Designing an antibody Fv against ribosomal protein bS6

The target is small ribosomal subunit protein bS6 from Chloroflexota: MKNYELVFIVHPDLDENAFKDLVEKVKGWIVEAGGQVTKIDLWGKRRLAYLIRKQREGQYVLMHASMPSSACGVLERNLRFQEPVLRFLLTQQ

The starting Fv, numbered sequentially along each chain, is: VH: EVQLVESGGGLVQPGGSLRLSCAASGLTLSEYAMSWVRQAPGKGLEWVSVFIDAEKKNNADSVKGRFTISRDNSKNTLYLQMNSLRAEDTAVYYCARTELMGEMDVWGQGTTVTVSS VL: DIQMTQSPSSLSASVGDRVTITCRASQSIGRALNWYQQKPGKAPKLLIYAADDLLSGVPSRFSGSGSGTDFTLTISSLQPEDFAIYYCQEPRVMSLPFTFGPGTKVDIK

Predicted complex (target, then binder):
């Protein structure tokens, strides 16, 4: 079990319910991999320094998680398939 | 077109104070995170401080308690207030626009601070 | 804290050479690695973000690769304007400070 930081940017136009569902989905993947989400910080909608898929803004989500290192690849693959996710970074603390 | 211009550097004695300014043109500072990064003579790059918004800002441990980052939106200017200066603070100080994922895509040309007796 | 190392610390190369610079993080940073170029007396310039994404306007002879702890910057055919110091950077939003590598100097042979 190791500590990770996940930051991801969500499309600015995703409605509140879909946004909440996406956040819970990401938590679910971490839990399914045998991990635990220890912190969620919603930074809200913020200006992007440059366009990402033509968007000027994005909704930033920060998570801290404890999970086995073997879970990283699956989590990253799942995030890549989420159409509303513009960008993400997963780093070990 | 996009430009960051630092000013306020100079020679100051140990224990002294200095305020650096970073004036922006071609971009609105209140829309972006901004950082100060310094480089001592002949040395590498060292991040100093980041301003994300009024409630999210942070300093490197080496300057914590001595340096204060701030922004005046009406003047489109970022500041670094430097107090209790030490010889090891001698460096060129850059301001940089910082994407919240951490890359710094626009840099000023720097202002030189020399802390010496 | 994340420690960043770079290898080599300096190298000499001729125009037209293929140049490879490496960066290692003490812990996995995924793809969260940026590369900067700095010429003498100038500010750093961002080349590559997210390990392998080229910033608009950067020549295609620059490329990045890697993930986890080991990363590479490659210049496919060195040009006279490429003689500079190259820095890698780990940019964590939560973890401070943002950590730069010590740099790799690329000189004329």
């Amino acid at each position: 079990m190791k500590n990770y930081e996940l930051v991801f940017i969500v499309h600015p136009d995703l409605d509140e319910n879909a946004f909440k569902d996406l956040v819970e989905k990401v938590k679910g993947w971490i839990v399914e991999a045998g991990g635990q989400v220890t912190k969620i910080d919603l930074w809200g909608k913020r200006r992007l320094a440059y366009l990402i898929r033509k968007q000027r803004e994005g909704q930033y989500v920060l998570m801290h998680a404890s999970m086995p290192s073997s879970a990283c690849g699956v989590l990253e693959r799942n995030l890549r398939f989420q159409e509303p996710v513009l960008r993400f970074l997963l780093t070990q603390q | 077109e996009v430009q960051l211009v630092e000013s306020g550097g100079g020679l100051v004695q140990p224990g002294g104070s200095l305020r650096l300014s970073c004036a922006a043109s071609g971009l609105t500072l209140s829309e972006y995170a901004m950082s100060w990064v310094r480089q001592a003579p002949g040395k590498g790059l060292e991040w100093v401080s980041v301003f994300i918004d009024a409630e999210k800002k942070n300093n490197a441990d080496s300057v914590k308690g001595r340096f204060t980052i701030s922004r005046d939106n009406s003047k489109n200017t970022l500041y670094l207030q430097m107090n209790s200066l030490r010889a090891e603070d001698t460096a060129v100080y850059y301001c940089a626009r910082t994407e919240l994922m951490g890359e710094m895509d626009v840099w000023g040309q720097g202002t030189t601070v020399t802390v010496s007796s | 804290d994340i420690q960043m190392t770079q290898s080599p610390s300096s190298l000499s190369a001729s125009v037209g050479d293929r140049v490879t610079i490496t960066c290692r993080a003490s812990q996995s940073i995924g793809r969260a690695l940026n590369w900067y170029q700095q010429k003498p007396g100038k500010a750093p310039k961002l080349l590559i973000y997210a390990a392998d994404d080229l910033l608009s306007g950067v020549p295609s002879r620059f490329s990045g690769s890697g993930s986890g702890t080991d990363f590479t910057l490659t210049i496919s055919s060195l040009q006279p304007e490429d003689f500079a110091i190259y820095y890698c950077q780990e940019p964590r939003v939560m973890s401070l400070p943002f950590t730069f590598g010590p740099g790799t100097k690329v000189d004329i042979k």

All structures and binding outcomes here are computed predictions; none comes from an experiment.

1. Q: Do leucine in place of heavy-chain Glu99, arginine in place of light-chain Tyr49 and glutamine in place of light-chain Arg92 raise predicted binding? A: They don't; they lower it sharply, and the mutant has no reliable pose. In the parent sequence, Glu99 hydrogen-bonds to target Tyr60 and forms a salt bridge with target Arg87, neither of which leucine can do. Tyr49 rests on target Tyr50, and Arg92 bonds to the backbone of target Gln92. Any of these contacts could matter.

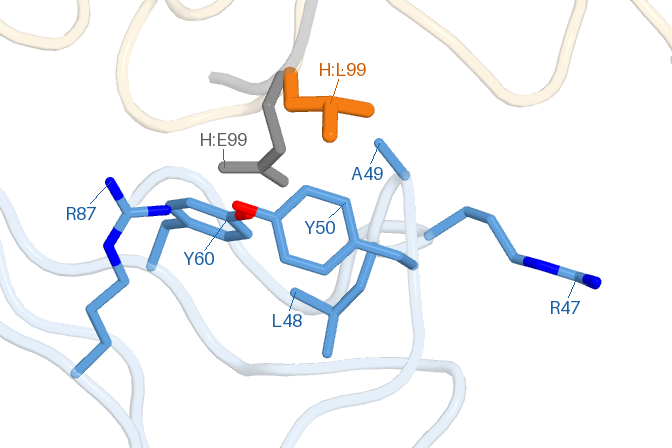
Leucine in place of heavy-chain Glu99, laid onto the parent pose near target Tyr50, Tyr60 and Arg87, with the old side chain gray, the new one orange and target residues blue. Only one of the repeated predictions is pictured each time, with dashes for its possible hydrogen bonds; the text follows the consensus of the predictions, so the two can differ.

2. Q: Is a mutant with alanine in place of heavy-chain Tyr32, tryptophan in place of light-chain Ser28 and phenylalanine in place of light-chain Ile29 predicted to outperform the parent sequence? A: Yes, and it becomes the new parent sequence. Trp28, in CDR-L1, keeps serine's backbone bond to target Gln92 and spreads its ring over target Tyr4, Cys72, Glu76, Leu90 and Thr91. Ala32 gives up target Arg47 and Ala49, and Phe29 only grazes Thr91, where isoleucine sat snugly. The added surface plausibly outweighs these losses, though no mutation is tested alone.

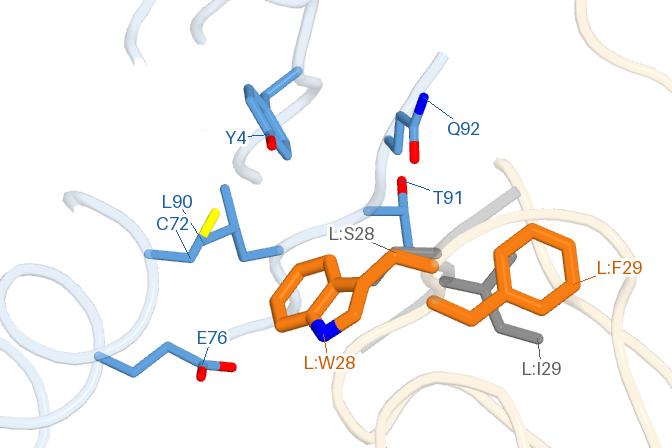
Light-chain Trp28 and Phe29 with target Tyr4, Cys72, Glu76, Leu90, Thr91 and Gln92.

3. Q: For tighter predicted binding, is it worth making a mutant with histidine in place of heavy-chain Arg97, asparagine in place of light-chain Gly30 and threonine in place of light-chain Arg31? A: No, predicted binding is far worse. The shorter His97 still touches target Ala49 but loses the hydrogen bond to its backbone. Positions 30 and 31 remain marginal, while nearby Trp28 loses target Tyr4 and Cys72, suggesting a disturbed loop.

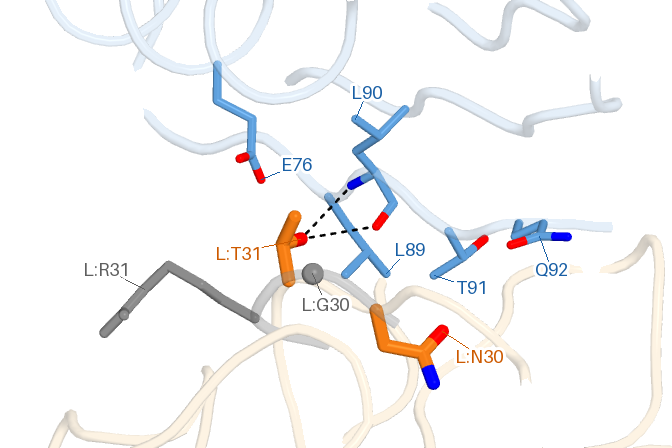
Light-chain Asn30 and Thr31 near target Glu76, Leu89, Leu90 and Thr91.

4. Q: Do tryptophan in place of heavy-chain Arg97 and phenylalanine in place of light-chain Tyr49 damage the interface? A: Yes, predicted binding suffers. Trp97 lies along target Arg47, Leu48 and Ala49 but, like histidine, drops the backbone bond. Heavy-chain Glu99 picks up that bond and leaves target Tyr50, while Phe49 keeps tyrosine's contacts. Extra bulk seems a poor substitute for arginine's long polar reach.

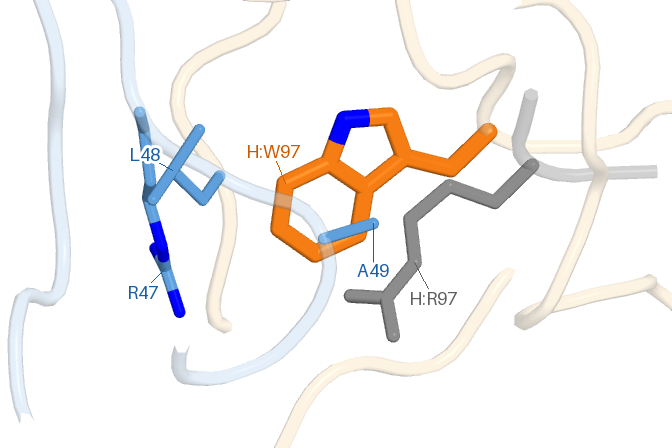
Heavy-chain Trp97 beside target Arg47, Leu48 and Ala49.

5. Q: Is glutamine in place of heavy-chain Met101, with phenylalanine in place of light-chain Tyr49, expected to out-bind the parent sequence? A: No, it is predicted to fall far short. Met101, in CDR-H3, nestles against target strand residues Val7, Phe8, Ile9, Arg87, Phe88 and Leu89. Glutamine hydrogen-bonds to Arg87 and the Val7 backbone but loses both phenylalanines, and heavy-chain Glu99 loses its salt bridge. Phe49 again preserves its contacts. An amide probably suits this largely nonpolar patch poorly.

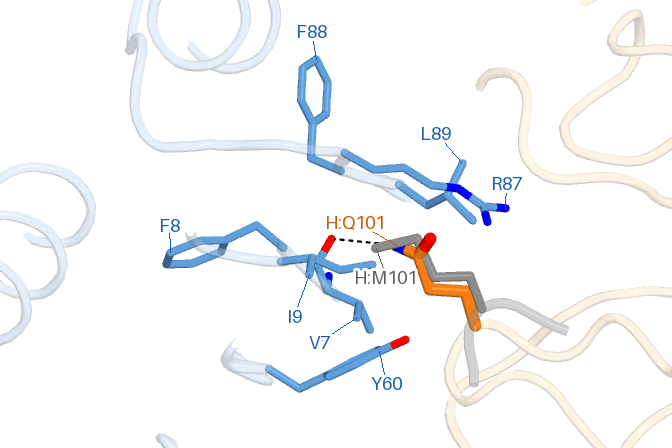
Heavy-chain Gln101 among target Val7, Phe8, Ile9, Arg87, Phe88 and Leu89.

6. Q: Do glutamate in place of heavy-chain Leu100 and asparagine in place of light-chain Pro91 enhance predicted affinity? A: No, it is greatly diminished, and the modelled placement is uncertain. Leu100 sits against target Trp43 and Tyr60, where burying a charge is probably costly. Pro91 has no lasting contact but may shape CDR-L3.

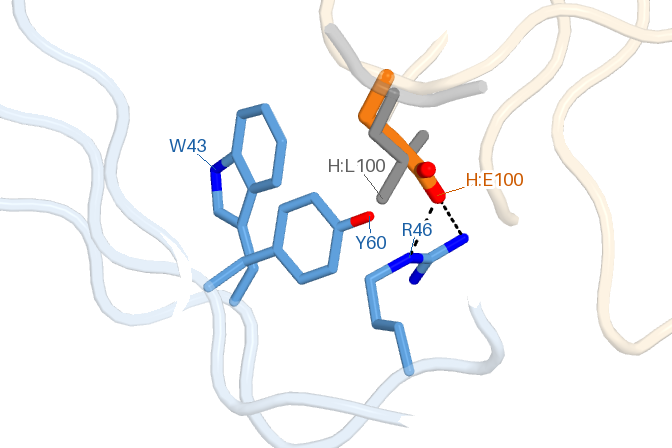
Glutamate in place of heavy-chain Leu100, with target Trp43, Arg46 and Tyr60.

7. Q: Does predicted binding rise with valine in place of heavy-chain Ile52, proline in place of heavy-chain Leu100 and phenylalanine in place of light-chain Met94? A: It doesn't; it drops steeply. Val52 no longer reaches target Trp43, and Phe94 keeps Trp43 but loses target Leu62. Pro100 retains leucine's partners, yet neighboring Glu99 loses target Tyr50 and its salt bridge, perhaps because proline reshapes the loop.

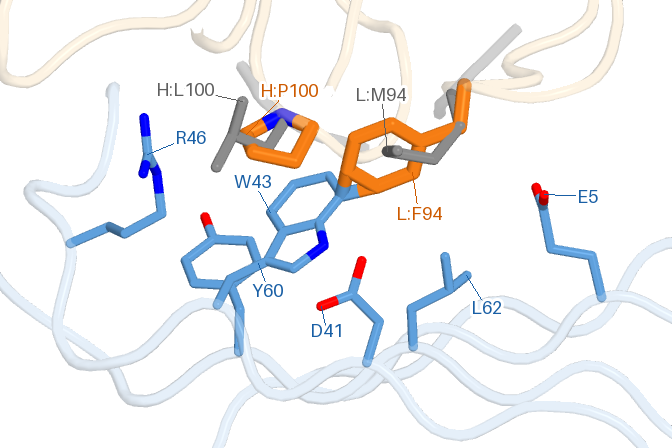
Heavy-chain Pro100 and light-chain Phe94 near target Trp43, Tyr60 and Leu62.

8. Q: Would histidine in place of light-chain Arg31 and asparagine in place of light-chain Leu55 outperform the parent sequence? A: No, the mutant is predicted to underperform badly. His31 gains a hydrogen bond to target Glu76, whereas arginine merely brushed target Leu89. Asn55 loses a faint touch on target Tyr50, and light-chain Tyr49 and Arg92 part from target Arg87 and Gln93, respectively. These modest shifts don't explain so large a drop.

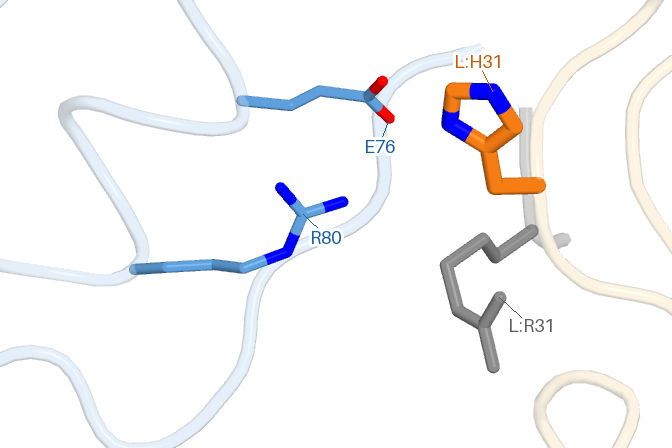
Light-chain His31 with target Glu76 and Arg80.

9. Q: Is a mutant with phenylalanine in place of heavy-chain Met101, lysine in place of light-chain Arg31 and isoleucine in place of light-chain Met94 worth synthesizing? A: No, it is expected to bind much worse. Phe101 trades target Phe8 for Tyr60, and heavy-chain Glu99 loses its salt bridge. Ile94 abandons target Trp43 and Leu62, and Lys31 makes no stable contact. Methionine's flexibility may matter at either site.

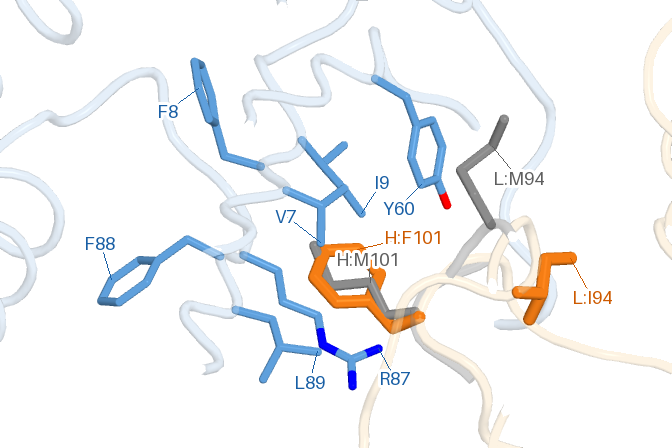
Heavy-chain Phe101 and light-chain Ile94, with target Val7, Phe8, Ile9, Tyr60 and Arg87.

10. Q: Is the interface harmed by valine in place of heavy-chain Leu100, glutamate in place of light-chain Gln27 and isoleucine in place of light-chain Leu96? A: Yes, modelled binding weakens. Val100 still meets target Trp43 and Tyr60, while Glu27 and Ile96 settle more closely against target Gln92 and Gln93, respectively. The contacts offer no clear cause, though valine may fill leucine's space less well.

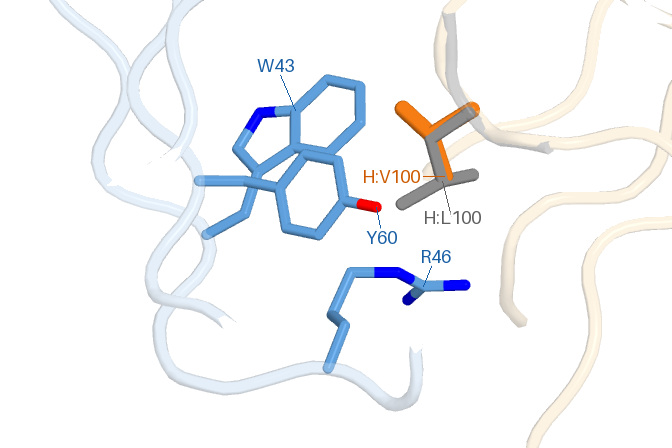
Heavy-chain Val100 with target Trp43, Arg46 and Tyr60.

11. Q: Can phenylalanine in place of heavy-chain Met101 and leucine in place of light-chain Val93 beat the parent sequence? A: No, predicted binding falls short. Phe101 keeps all of methionine's partners and adds target Tyr60, while Leu93 touches target Trp43 as valine does. The contacts don't account for the decline; a rigid ring may simply fit less comfortably.

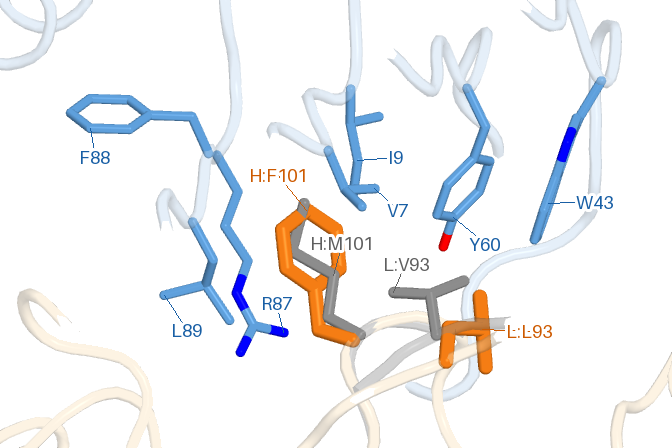
Heavy-chain Phe101 and light-chain Leu93 with target Val7, Trp43, Tyr60 and Phe88.

12. Q: Is predicted affinity enhanced by asparagine in place of heavy-chain Glu103 and aspartate in place of light-chain Gly30? A: No, it is much diminished. Glu103 hydrogen-bonds to target Tyr50 and pairs with target Arg87; the shorter, neutral asparagine does neither. Heavy-chain Arg97 also releases target Ala49, and Asp30 only skims the surface. A new salt bridge from heavy-chain Lys56 to target Asp41 apparently cannot compensate.

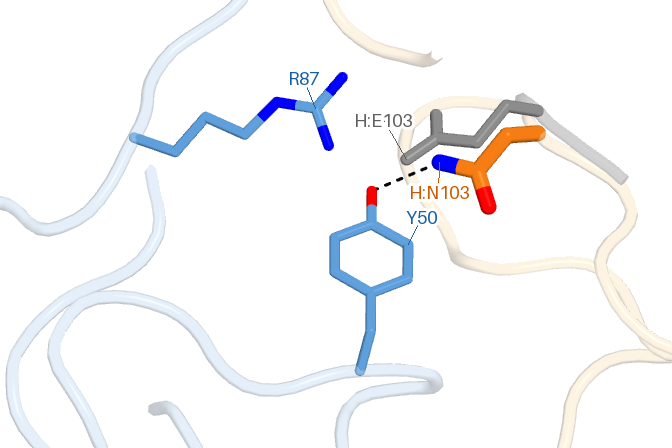
Heavy-chain Asn103 with target Tyr50 and Arg87.

13. Q: Do asparagine in place of heavy-chain Asp105 and leucine in place of light-chain Val93 raise predicted binding? A: They do, and this mutant becomes the parent sequence. Asn105 keeps aspartate's contact with target Tyr50, without the charge. Leu93 retains target Trp43, adds target Val7 and bonds through its backbone to target Glu5. That closer fit may help, but it was absent alongside heavy-chain Phe101, so neither mutation earns sole credit.

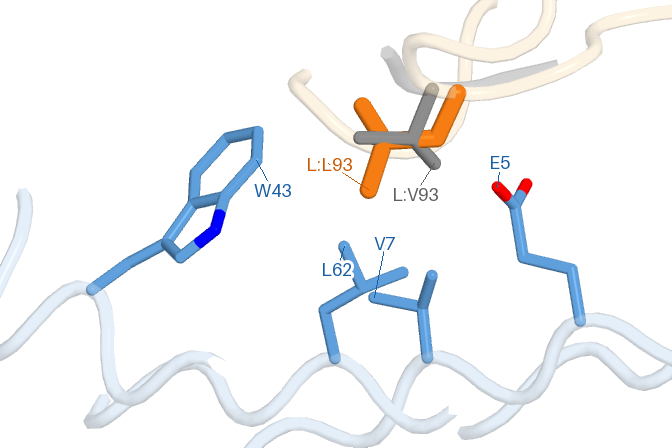
Light-chain Leu93 with target Glu5, Val7, Trp43 and Leu62.

14. Q: Does a mutant with glycine in place of heavy-chain Leu100 and valine in place of light-chain Gly30 outperform the parent sequence? A: No, it is predicted to do far worse, and no trustworthy pose emerges. Glycine removes the side chain lying against target Trp43, Arg46 and Tyr60. Gly30 only grazes target Leu90, but valine may restrict a backbone turn there.

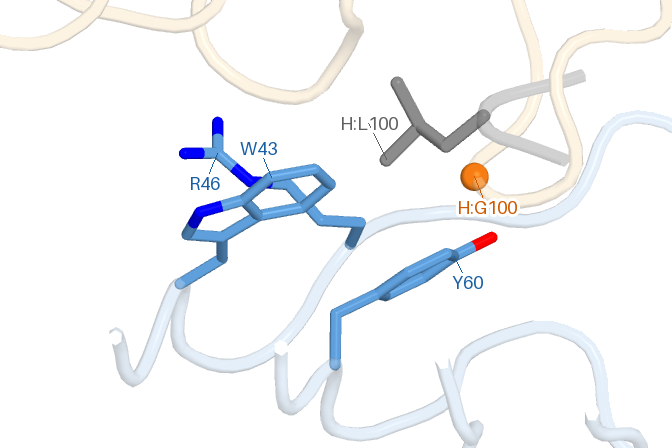
Glycine in place of heavy-chain Leu100, with target Trp43, Arg46 and Tyr60.

15. Q: Are aspartate in place of heavy-chain Glu103 and histidine in place of light-chain Arg31 worth making for tighter predicted binding? A: No, the mutant is expected to bind worse. Asp103 keeps the bonds to target Tyr50 and Arg87, and His31 gains target Glu76 and Phe88. The contacts leave the loss unexplained, though the shorter acid may reach its partners with more strain.

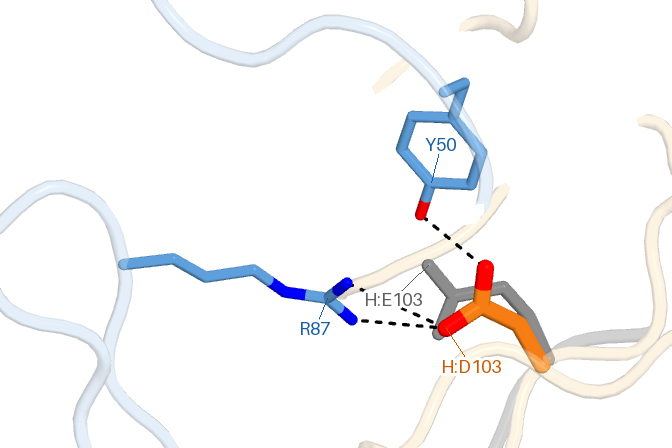
Heavy-chain Asp103 with target Tyr50 and Arg87.

The best design is mutant 13, which has a confidently modelled interface and is predicted to bind far better than the start. It carries heavy-chain Ala32 and Asn105 and light-chain Trp28, Phe29 and Leu93: VH: EVQLVESGGGLVQPGGSLRLSCAASGLTLSEAAMSWVRQAPGKGLEWVSVFIDAEKKNNADSVKGRFTISRDNSKNTLYLQMNSLRAEDTAVYYCARTELMGEMNVWGQGTTVTVSS VL: DIQMTQSPSSLSASVGDRVTITCRASQWFGRALNWYQQKPGKAPKLLIYAADDLLSGVPSRFSGSGSGTDFTLTISSLQPEDFAIYYCQEPRLMSLPFTFGPGTKVDIK

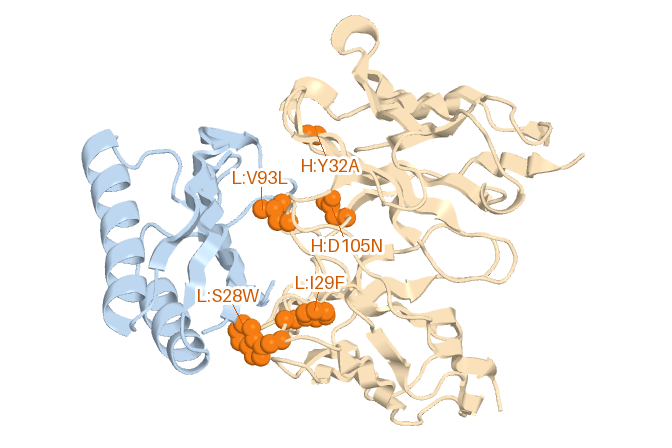
The final complex, with the target pale blue, the binder pale orange and side chains that differ from the start as orange spheres.

Every mutant combines mutations, so preferences at single positions are inferences. The predictions favor a nonpolar core in CDR-H3: leucine at heavy-chain 100 against target Trp43 and Tyr60, and flexible methionine at 101 on the patch around target Val7, Ile9 and Phe88. Around that core they favor glutamates at heavy-chain 99 and 103 for target Arg87, arginine at 97 for the target Ala49 backbone, and neutral asparagine at 105 beside target Tyr50. On the light chain they favor tryptophan at 28 over target Tyr4, Cys72 and Leu90, with leucine at 93 and methionine at 94 against target Trp43.

The predictions argue against shrinking or charging heavy-chain Leu100, giving Met101 a ring or an amide, shortening or neutralizing the glutamates, and replacing light-chain Gly30 or Arg31. Added contacts alone do not ensure better predicted binding.